This design run targets holo-(acyl carrier protein) synthase 2 from Enterobacteriaceae, or possibly one domain of it.

Target sequence, numbered from its first residue: MATHFARGILKDGHLLSVRLSSTSHNIARQLPAYRRTRYLASRALLAELLFMLYGISELPEIVTQKEGKPFFKDSHLPDFSIAYAGNIVGVALTTEGQCGLDMELLRVLRNTPQATMMEKLSIYQ

Starting binder, a nanobody numbered sequentially along the chain: DVQLQASGGGSVQAGGSLRLSCVASQNVFSGYFSGWYRQVPGSQRERVALISSILEYYAGSVEGRFTISRDNAKNSIYLQMNNLKPEDSAVYYCRAFASRVYWGQGTQVTVSS

Predicted structure:
Amino acid sequence: MATHFARGILKDGHLLSVRLSSTSHNIARQLPAYRRTRYLASRALLAELLFMLYGISELPEIVTQKEGKPFFKDSHLPDFSIAYAGNIVGVALTTEGQCGLDMELLRVLRNTPQATMMEKLSIYQ
Amino acid sequence: DVQLQASGGGSVQAGGSLRLSCVASQNVFSGYFSGWYRQVPGSQRERVALISSILEYYAGSVEGRFTISRDNAKNSIYLQMNNLKPEDSAVYYCRAFASRVYWGQGTQVTVSS
């Protein structure tokens, strides 16, 4: 049983994954531009993480709800949570129950463009 | 043939920091997943942190404390380890994935209470 964390930087065209289905691309095309970039980046990050951990070659089907976080339709797959902070996307993945991920940029006061980030990963029974 | 040289290990008190470096003789870190594994005697190597063009991966046990980075110009990857704990004590191995898998010889990290 394990909990895993991955993060990536949102950039147009640089967070694509060959492991995304045509369904994921079609959903993204219907979103406003600012949400499209985040949607594709989070799904690419998740797909690459699943491939790295489990050898899963294509992102499995995800159920999206108006309330609550998305989840894999196949209940044998791990629970995951997605968060964003500025131009950073994060994904937590766990087989230890359910998880939630929060991310927040912490800025050093003035004179630096660099952001320090805090991640809060919660595991529920 | 590709050589990976890991360094930066040592002994440190709990709560301390170390920075590991891994230098390759060729450009092998710009491709797929590269990073750091660790091994305690009697156990299998476990993933610690990996980096690719898309993501940085961290095991849950080190998330928020360790940071992986890559400098392709220097054929190097690094692991910044902060707030070290006794359970972080292990031999740390760098790994590159290019045409095949390459391993460094390891660097010992020892964290005392």

The structures here are modelled, and whether each change strengthens, weakens or preserves binding is a computed judgement, not a measurement.

## Variant 1: Y57I, Y58F

Both substitutions fall in CDR2. In the parent, the binder's Tyr57 hydrogen-bonds to the target's His4 and packs against His4, Leu49, Met52 and Leu53. Tyr58 pairs backbone to backbone with the target's Phe5 and also packs on it. What's Y57I with Y58F likely to do to binding?

Result: Likely diminish it, by a large margin. The parent stays. The model can't place either new residue with confidence. One possible reason is that Ile57 has neither the ring nor the hydroxyl of tyrosine.

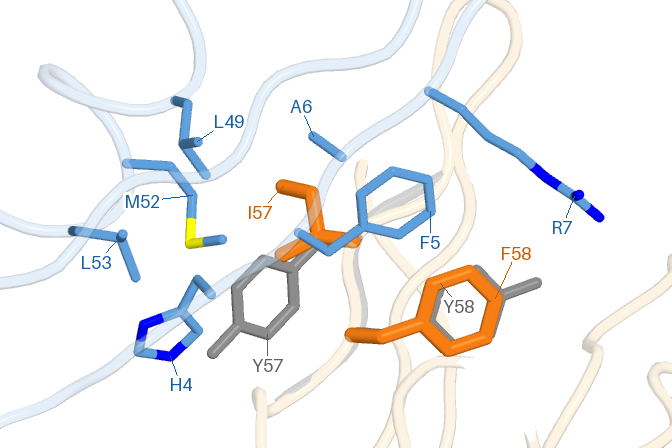
Close-up of Y57I and Y58F near the target's His4, Phe5 and Met52, with the old side chains gray, the new ones orange and the target's residues blue. In every panel, a dashed line is a polar contact in that particular model; a bond that most other predictions lack is treated as absent in the text.

## Variant 2: I54L, Y58L

Ile54, also in CDR2, packs on the target's Leu15 and Glu48. Tyr58 is again the Phe5 partner. Would I54L plus Y58L likely compromise the hold of the binder on the target?

Result: Yes, likely compromising it badly, so the parent is unchanged. Leu58 keeps both the backbone pairing and the packing on Phe5. Leu54 still meets Glu48 but loses Leu15, and the neighboring Leu55 loses Glu48. These losses look too small to explain so large a predicted drop.

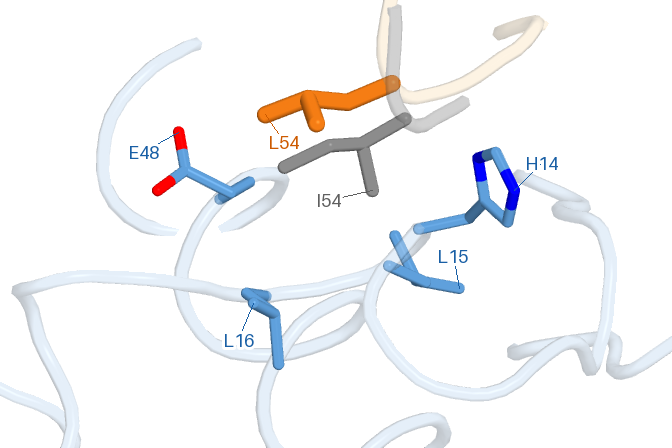
Close-up of I54L beside the target's His14, Leu15, Leu16 and Glu48.

## Variant 3: F33Q, A59H

Phe33, in CDR1, packs on the target's Met52. Ala59, at the end of CDR2, only grazes Thr3. Categorise F33Q with A59H: affinity-enhancing, affinity-reducing, or affinity-neutral.

Result: Affinity-enhancing, by prediction, and this variant becomes the parent. Gln33 makes only slight contact with Met52, while His59 lightly meets Ala2 and Thr3. Leu55 now packs on Met52 as well. That added nonpolar contact may help, but the contacts don't show which substitution matters.

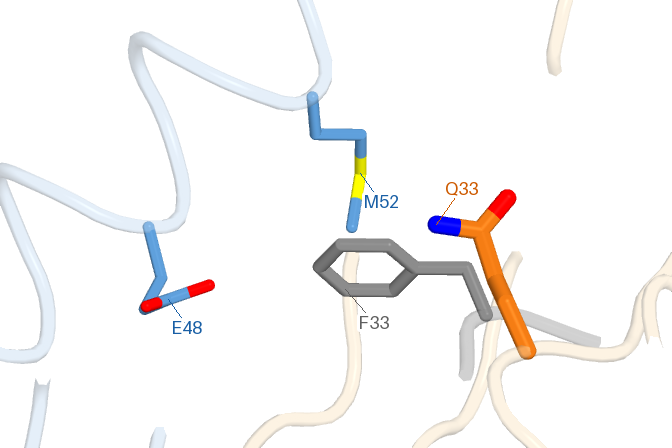
Close-up of F33Q beside the target's Glu48 and Met52.

## Variant 4: I54L, Y57T, Y58I

Three CDR2 residues change together: Ile54 on the target's Leu15 and Glu48, Tyr57 on His4, Leu49, Met52 and Leu53, and Tyr58 on Phe5. Would you be able to tell me whether this trio damages the interface between this binder and the target?

Result: Yes, binding likely suffers, and severely. The parent holds its place. None of the three new residues gets a reliable modelled position. Thr57 is much smaller than tyrosine and has no ring, which may leave nonpolar target surface uncovered.

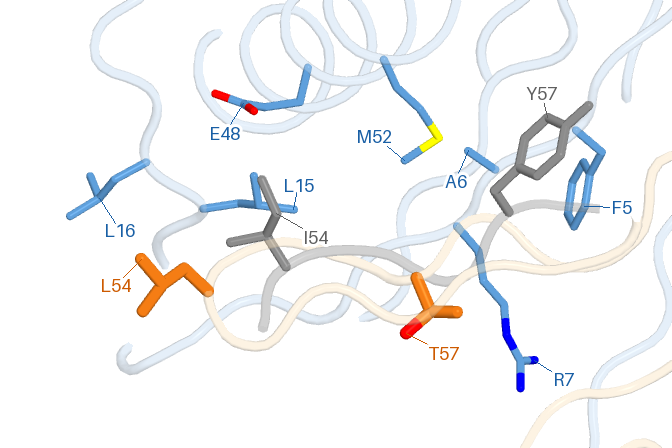
Close-up of I54L and Y57T, laid onto the parent's pose, near the target's Leu15, Glu48 and Met52.

## Variant 5: I54Q, Y57K

Ile54 gives up a nonpolar side chain that rests on the target's Leu15 and Glu48. Tyr57 gives up its hydrogen bond to His4 and its packing on Leu49, Met52 and Leu53. Estimate whether I54Q with Y57K improves, impairs, or maintains binding.

Result: Likely impairs, strongly, so the parent carries on. The model offers no dependable placement for Gln54 or Lys57. Lysine's charge is probably a poor match for Leu49, Met52 and Leu53.

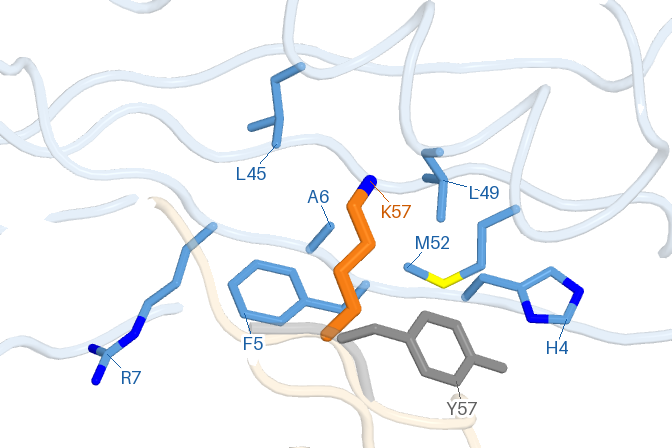
Close-up of Y57K, laid onto the parent's pose, near the target's His4, Leu49 and Met52.

## Variant 6: L50V, L55Q

Leu50, at the start of CDR2, packs on the target's Met52. Leu55 packs on Leu45, Glu48 and Met52. I would be grateful to learn whether the L50V, L55Q variant is expected to keep, gain or lose binding to the target.

Result: Likely to lose binding, and much of it. The parent remains. Neither residue settles into a trustworthy pose. Gln55 puts a polar group where leucine met Leu45 and Met52, a plausible cost.

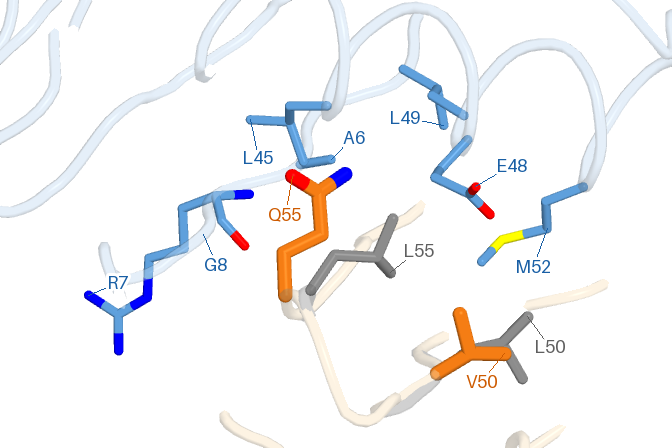
Close-up of L55Q and L50V, laid onto the parent's pose, near the target's Leu45, Glu48 and Met52.

## Variant 7: L50F, Y57S

Leu50 touches the target's Met52, and Tyr57 has its hydrogen bond to His4 plus packing on His4, Leu49, Met52 and Leu53. What's L50F with Y57S likely to do to binding?

Result: Likely diminish it, again heavily, and the parent stands. Phe50 reaches both Met52 and Leu53, and Gln33 now packs on Met52. Ser57 hydrogen-bonds to the backbone of Phe5 and packs on Ala6, but every contact Tyr57 made is gone. Arg47 also loses its hydrogen bond to the backbone of Met52. Serine is probably too small to replace the tyrosine's packing.

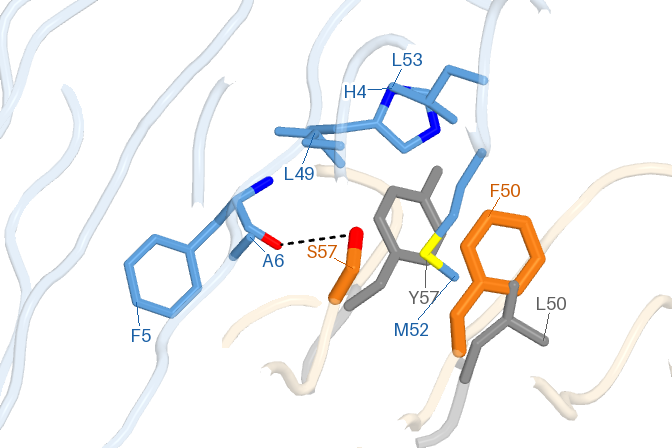
Close-up of Y57S and L50F near the target's Phe5, Ala6, Met52 and Leu53.

## Variant 8: I54Y, E56T, Y57V

Glu56 forms a salt bridge with the target's Arg7 and pairs with it backbone to backbone. Ile54 packs on Leu15 and Glu48, and Tyr57 on His4, Leu49, Met52 and Leu53. Would I54Y, E56T and Y57V likely compromise the hold of the binder on the target?

Result: Yes, likely compromising it, with a large predicted loss. The parent is kept. Tyr54 trades Leu15 for Leu16. Thr56 keeps the backbone pairing but, being uncharged, can't form the salt bridge. Val57 keeps only His4 and Leu49, without the hydrogen bond. Gln33 gains Met52 and Leu55 gains Leu49, while Arg47 loses its bond to the Met52 backbone. The missing charge pair may be part of the cost.

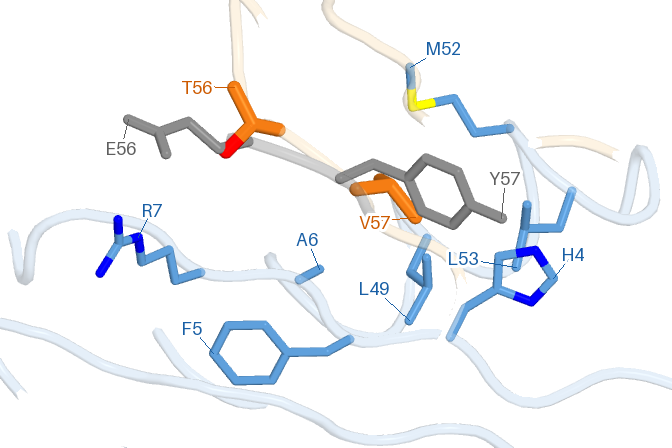
Close-up of Y57V and E56T near the target's His4, Arg7, Leu49 and Met52.

## Variant 9: E56D, Y57K, Y58F

Here Glu56, the salt-bridge partner of the target's Arg7, changes along with Tyr57 on His4 and Tyr58 on Phe5. Categorise E56D, Y57K and Y58F together: affinity-enhancing, affinity-reducing, or affinity-neutral.

Result: Affinity-reducing, by a wide predicted margin, so the parent continues. No confident position emerges for any of the three. Asp56 keeps the negative charge on a shorter side chain, but Lys57 again brings a charge to a largely nonpolar patch, which may weigh more.

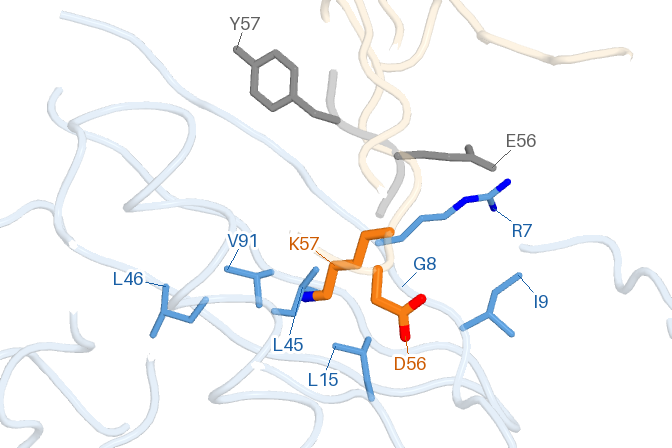
Close-up of Y57K and E56D, laid onto the parent's pose, near the target's Arg7, Gly8 and Leu45.

## Variant 10: I54D, L55Y

Ile54 packs on the target's Leu15 and Glu48. Its neighbor Leu55 packs on Leu45, Glu48 and Met52. Would you be able to tell me whether I54D with L55Y damages the interface between this binder and the target?

Result: Yes, binding likely suffers greatly. The parent survives. Asp54 hydrogen-bonds to His14 and packs on His14 and Leu15, and Tyr55 keeps Leu45 and Glu48 but loses Met52. An acidic residue placed near Glu48 may be repelled by its like charge.

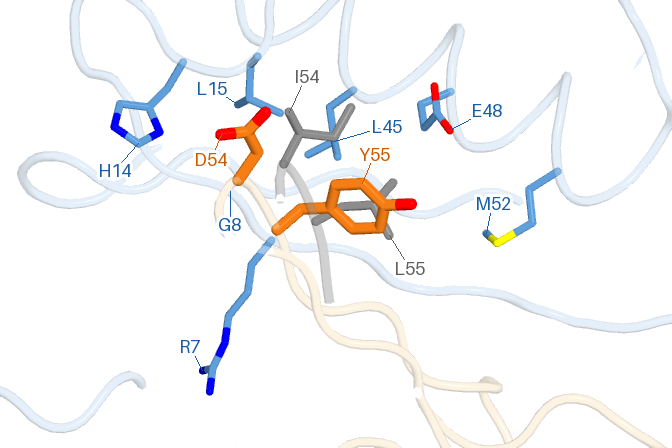
Close-up of L55Y and I54D near the target's His14, Leu15, Glu48 and Met52.

## Variant 11: L55F, Y57R

Leu55 sits on the target's Leu45, Glu48 and Met52, and Tyr57 bonds to His4 while covering Leu49, Met52 and Leu53. Estimate whether L55F with Y57R improves, impairs, or maintains binding.

Result: Likely impairs, to a large degree, leaving the parent in place. The modelled positions of Phe55 and Arg57 are both uncertain. Arginine's charge probably suits the nonpolar residues under position 57 poorly.

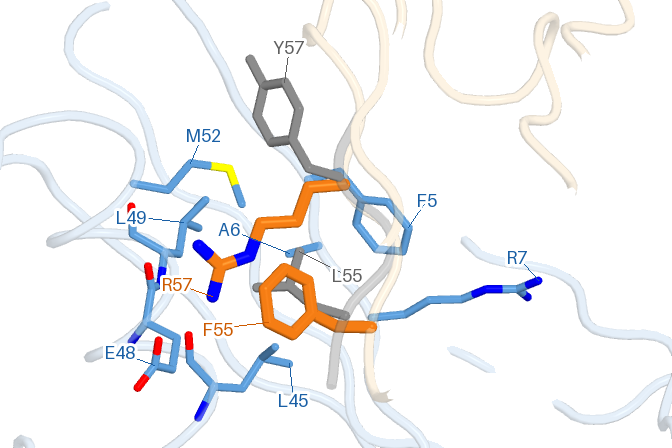
Close-up of Y57R and L55F, laid onto the parent's pose, near the target's Leu45, Leu49 and Met52.

## Variant 12: I54F, L55F, Y57S

Ile54 on the target's Leu15 and Glu48, Leu55 on Leu45, Glu48 and Met52, and Tyr57 on His4, Leu49, Met52 and Leu53 all change at once. I would be grateful to learn whether this variant is expected to keep, gain or lose binding to the target.

Result: Likely to lose binding, by a large amount. The parent is retained. The model is unsure where all three new residues go. Two added rings don't appear to make up for the small, polar Ser57.

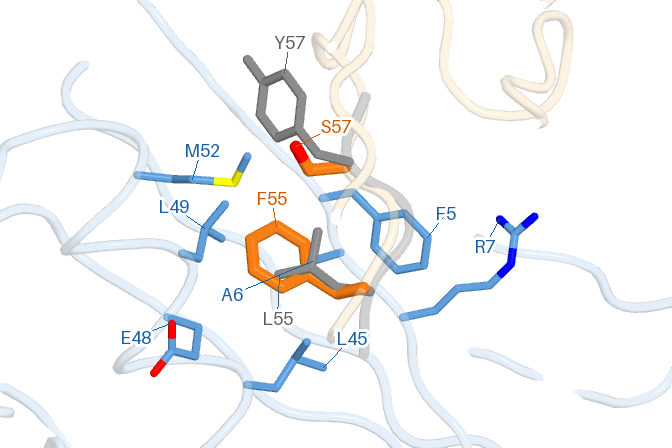
Close-up of L55F and Y57S near the target's Leu45, Glu48, Leu49 and Met52.

## Variant 13: Y32W, L55I

Tyr32, in CDR1, lightly touches the target's Glu48 and Phe51 in the current parent. Leu55 packs on Leu45, Glu48 and Met52. What's Y32W with L55I likely to do to binding?

Result: Likely diminish it, plainly though less drastically than a wholesale loss. The parent stays. Ile55 keeps all of leucine's contacts, while Trp32 has no steady contact with the target. Losing Tyr32's light touch may contribute, but the contacts leave the cause open.

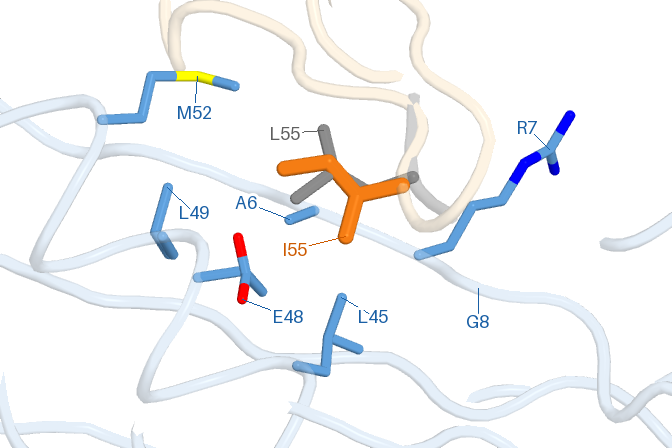
Close-up of L55I near the target's Leu45, Glu48 and Met52.

## Variant 14: L50N, L55Q, Y57W

Leu50 meets the target's Met52, Leu55 meets Leu45, Glu48 and Met52, and Tyr57 holds His4, Leu49, Met52 and Leu53. Would L50N, L55Q and Y57W likely compromise the hold of the binder on the target?

Result: Yes, likely compromising it severely. The parent goes forward unchanged. None of the new residues is placed with any certainty. Asn50 and Gln55 both bring polar groups to nonpolar neighbors, a likely penalty.

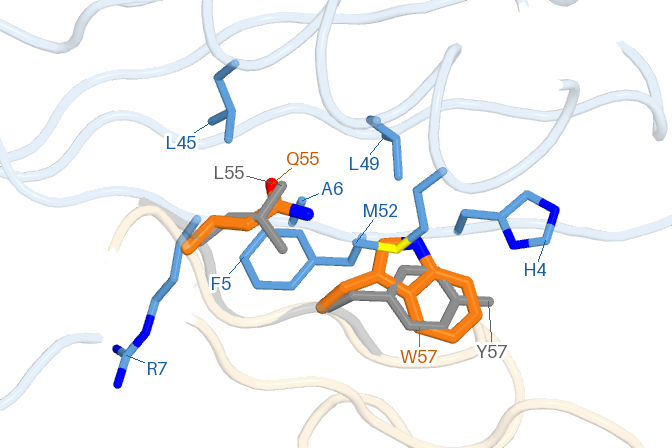
Close-up of Y57W and L55Q, laid onto the parent's pose, near the target's His4, Leu45 and Met52.

## Variant 15: Y32E, Y57F, Y58G

Tyr32 brushes the target's Glu48 and Phe51, Tyr57 bonds to His4 and packs around it, and Tyr58 pairs with and packs on Phe5. Categorise Y32E, Y57F and Y58G together: affinity-enhancing, affinity-reducing, or affinity-neutral.

Result: Affinity-reducing, with a large predicted effect, so the parent remains. No reliable pose appears for the changed residues. Phe57 keeps a ring but not the hydroxyl, Gly58 has no side chain to pack, and Glu32 may be repelled by Glu48. The variant can't separate these effects.

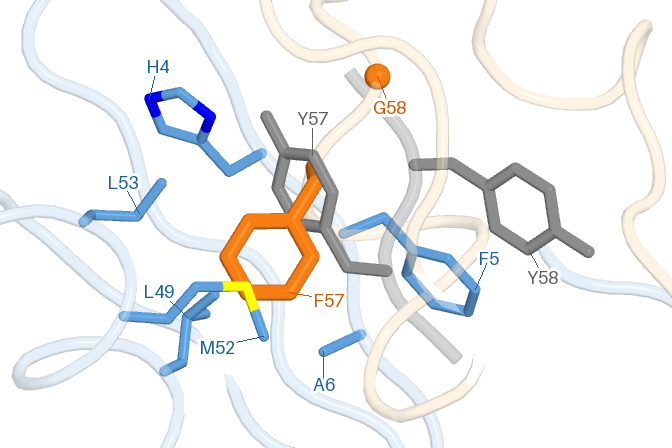
Close-up of Y57F and Y58G, laid onto the parent's pose, near the target's His4, Phe5 and Met52.

## Variant 16: L50T, L55W, R100K

Leu50 packs on the target's Met52, and Leu55 on Leu45, Glu48 and Met52. Arg100, in CDR3, has no steady target contact. Would you be able to tell me whether L50T, L55W and R100K damage the interface between this binder and the target?

Result: No, they likely benefit binding, and this variant becomes the parent. Trp55 keeps leucine's contacts and adds Ala6 and Leu49. Thr50 only grazes Met52, and Lys100 touches nothing. Ile54 swaps Glu48 for His14, while Arg47 packs on Met52 instead of Leu53 and loses its bond to the Met52 backbone. Tryptophan's large nonpolar surface is a likely source of the gain, though the three changes came together.

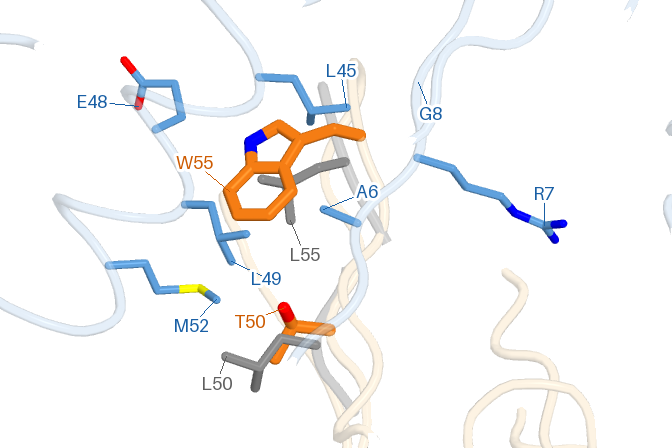
Close-up of L55W and L50T near the target's Ala6, Leu45, Leu49 and Met52.

## Variant 17: Y58F, F97D

Tyr58 pairs backbone to backbone with the target's Phe5 and packs on it. Phe97, in CDR3, makes no steady target contact. Estimate whether Y58F with F97D improves, impairs, or maintains binding.

Result: Likely improves, and the variant is carried forward. Phe58 keeps both contacts with Phe5, and Asp97 still touches nothing on the target. Arg47 regains its hydrogen bond to the backbone of Met52, which may help. The contacts don't otherwise explain the gain.

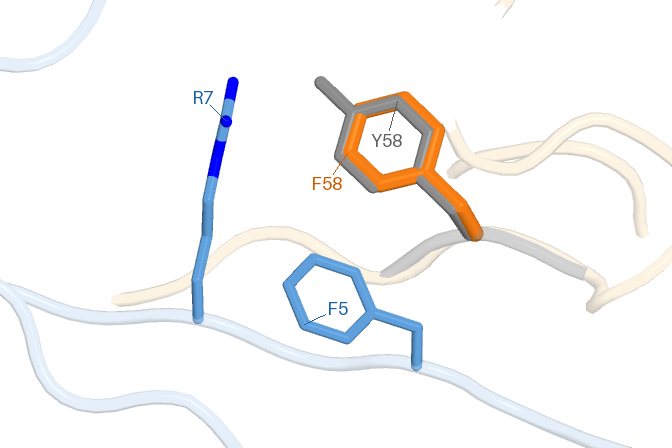
Close-up of Y58F near the target's Phe5 and Arg7.

## The final design

The last variant is the best overall, and is predicted to bind far better than the starting nanobody. It carries F33Q, L50T, L55W, Y58F, A59H, F97D and R100K.

Final binder sequence: DVQLQASGGGSVQAGGSLRLSCVASQNVFSGYQSGWYRQVPGSQRERVATISSIWEYFHGSVEGRFTISRDNAKNSIYLQMNNLKPEDSAVYYCRADASKVYWGQGTQVTVSS

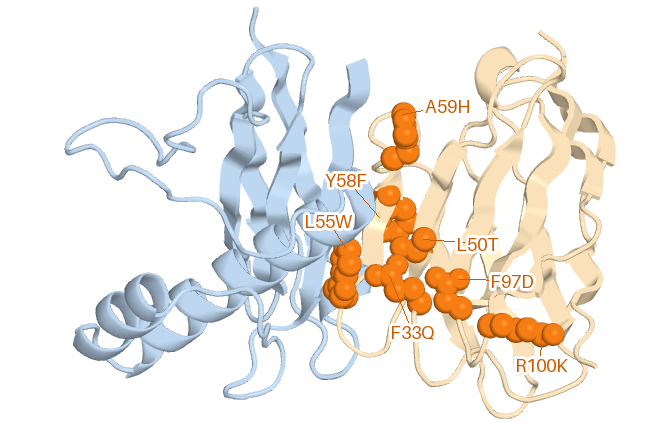
The whole final complex, with the target pale blue, the binder pale orange and the side chains that differ from the start shown as orange spheres.

## What this target wants from a binder

The predictions favor a CDR2 that lies along the target's Thr3 to Arg7 strand and covers the nonpolar residues beside it.

Position 57 favors tyrosine, which bonds to His4 and packs on Leu49, Met52 and Leu53. Every replacement tried there, whether small, charged, aliphatic or aromatic, came with a large predicted loss, though always alongside other changes.

Position 55 favors a broad nonpolar side chain, with tryptophan the best seen. Glutamine is best avoided. Phenylalanine and tyrosine appeared only in losing combinations, so their own effect is unclear.

Position 54 favors keeping isoleucine near Leu15. Leucine, glutamine, tyrosine, aspartate and phenylalanine all sat in variants that fell sharply, but none was tested alone.

Position 56 favors glutamate, whose charge pairs with Arg7. Position 58 accepts phenylalanine against Phe5, and with Glu56 and Gly60 it supplies backbone pairing along the strand.

Position 50 seems tolerant, since threonine appears in the best design. Glutamine at 33 is also compatible with improvement. At position 32, tryptophan and glutamate both coincided with losses, so the predictions favor leaving tyrosine there.

Above all, they caution against placing charged or small polar side chains over Leu49, Met52 and Leu53, or extra negative charge near Glu48.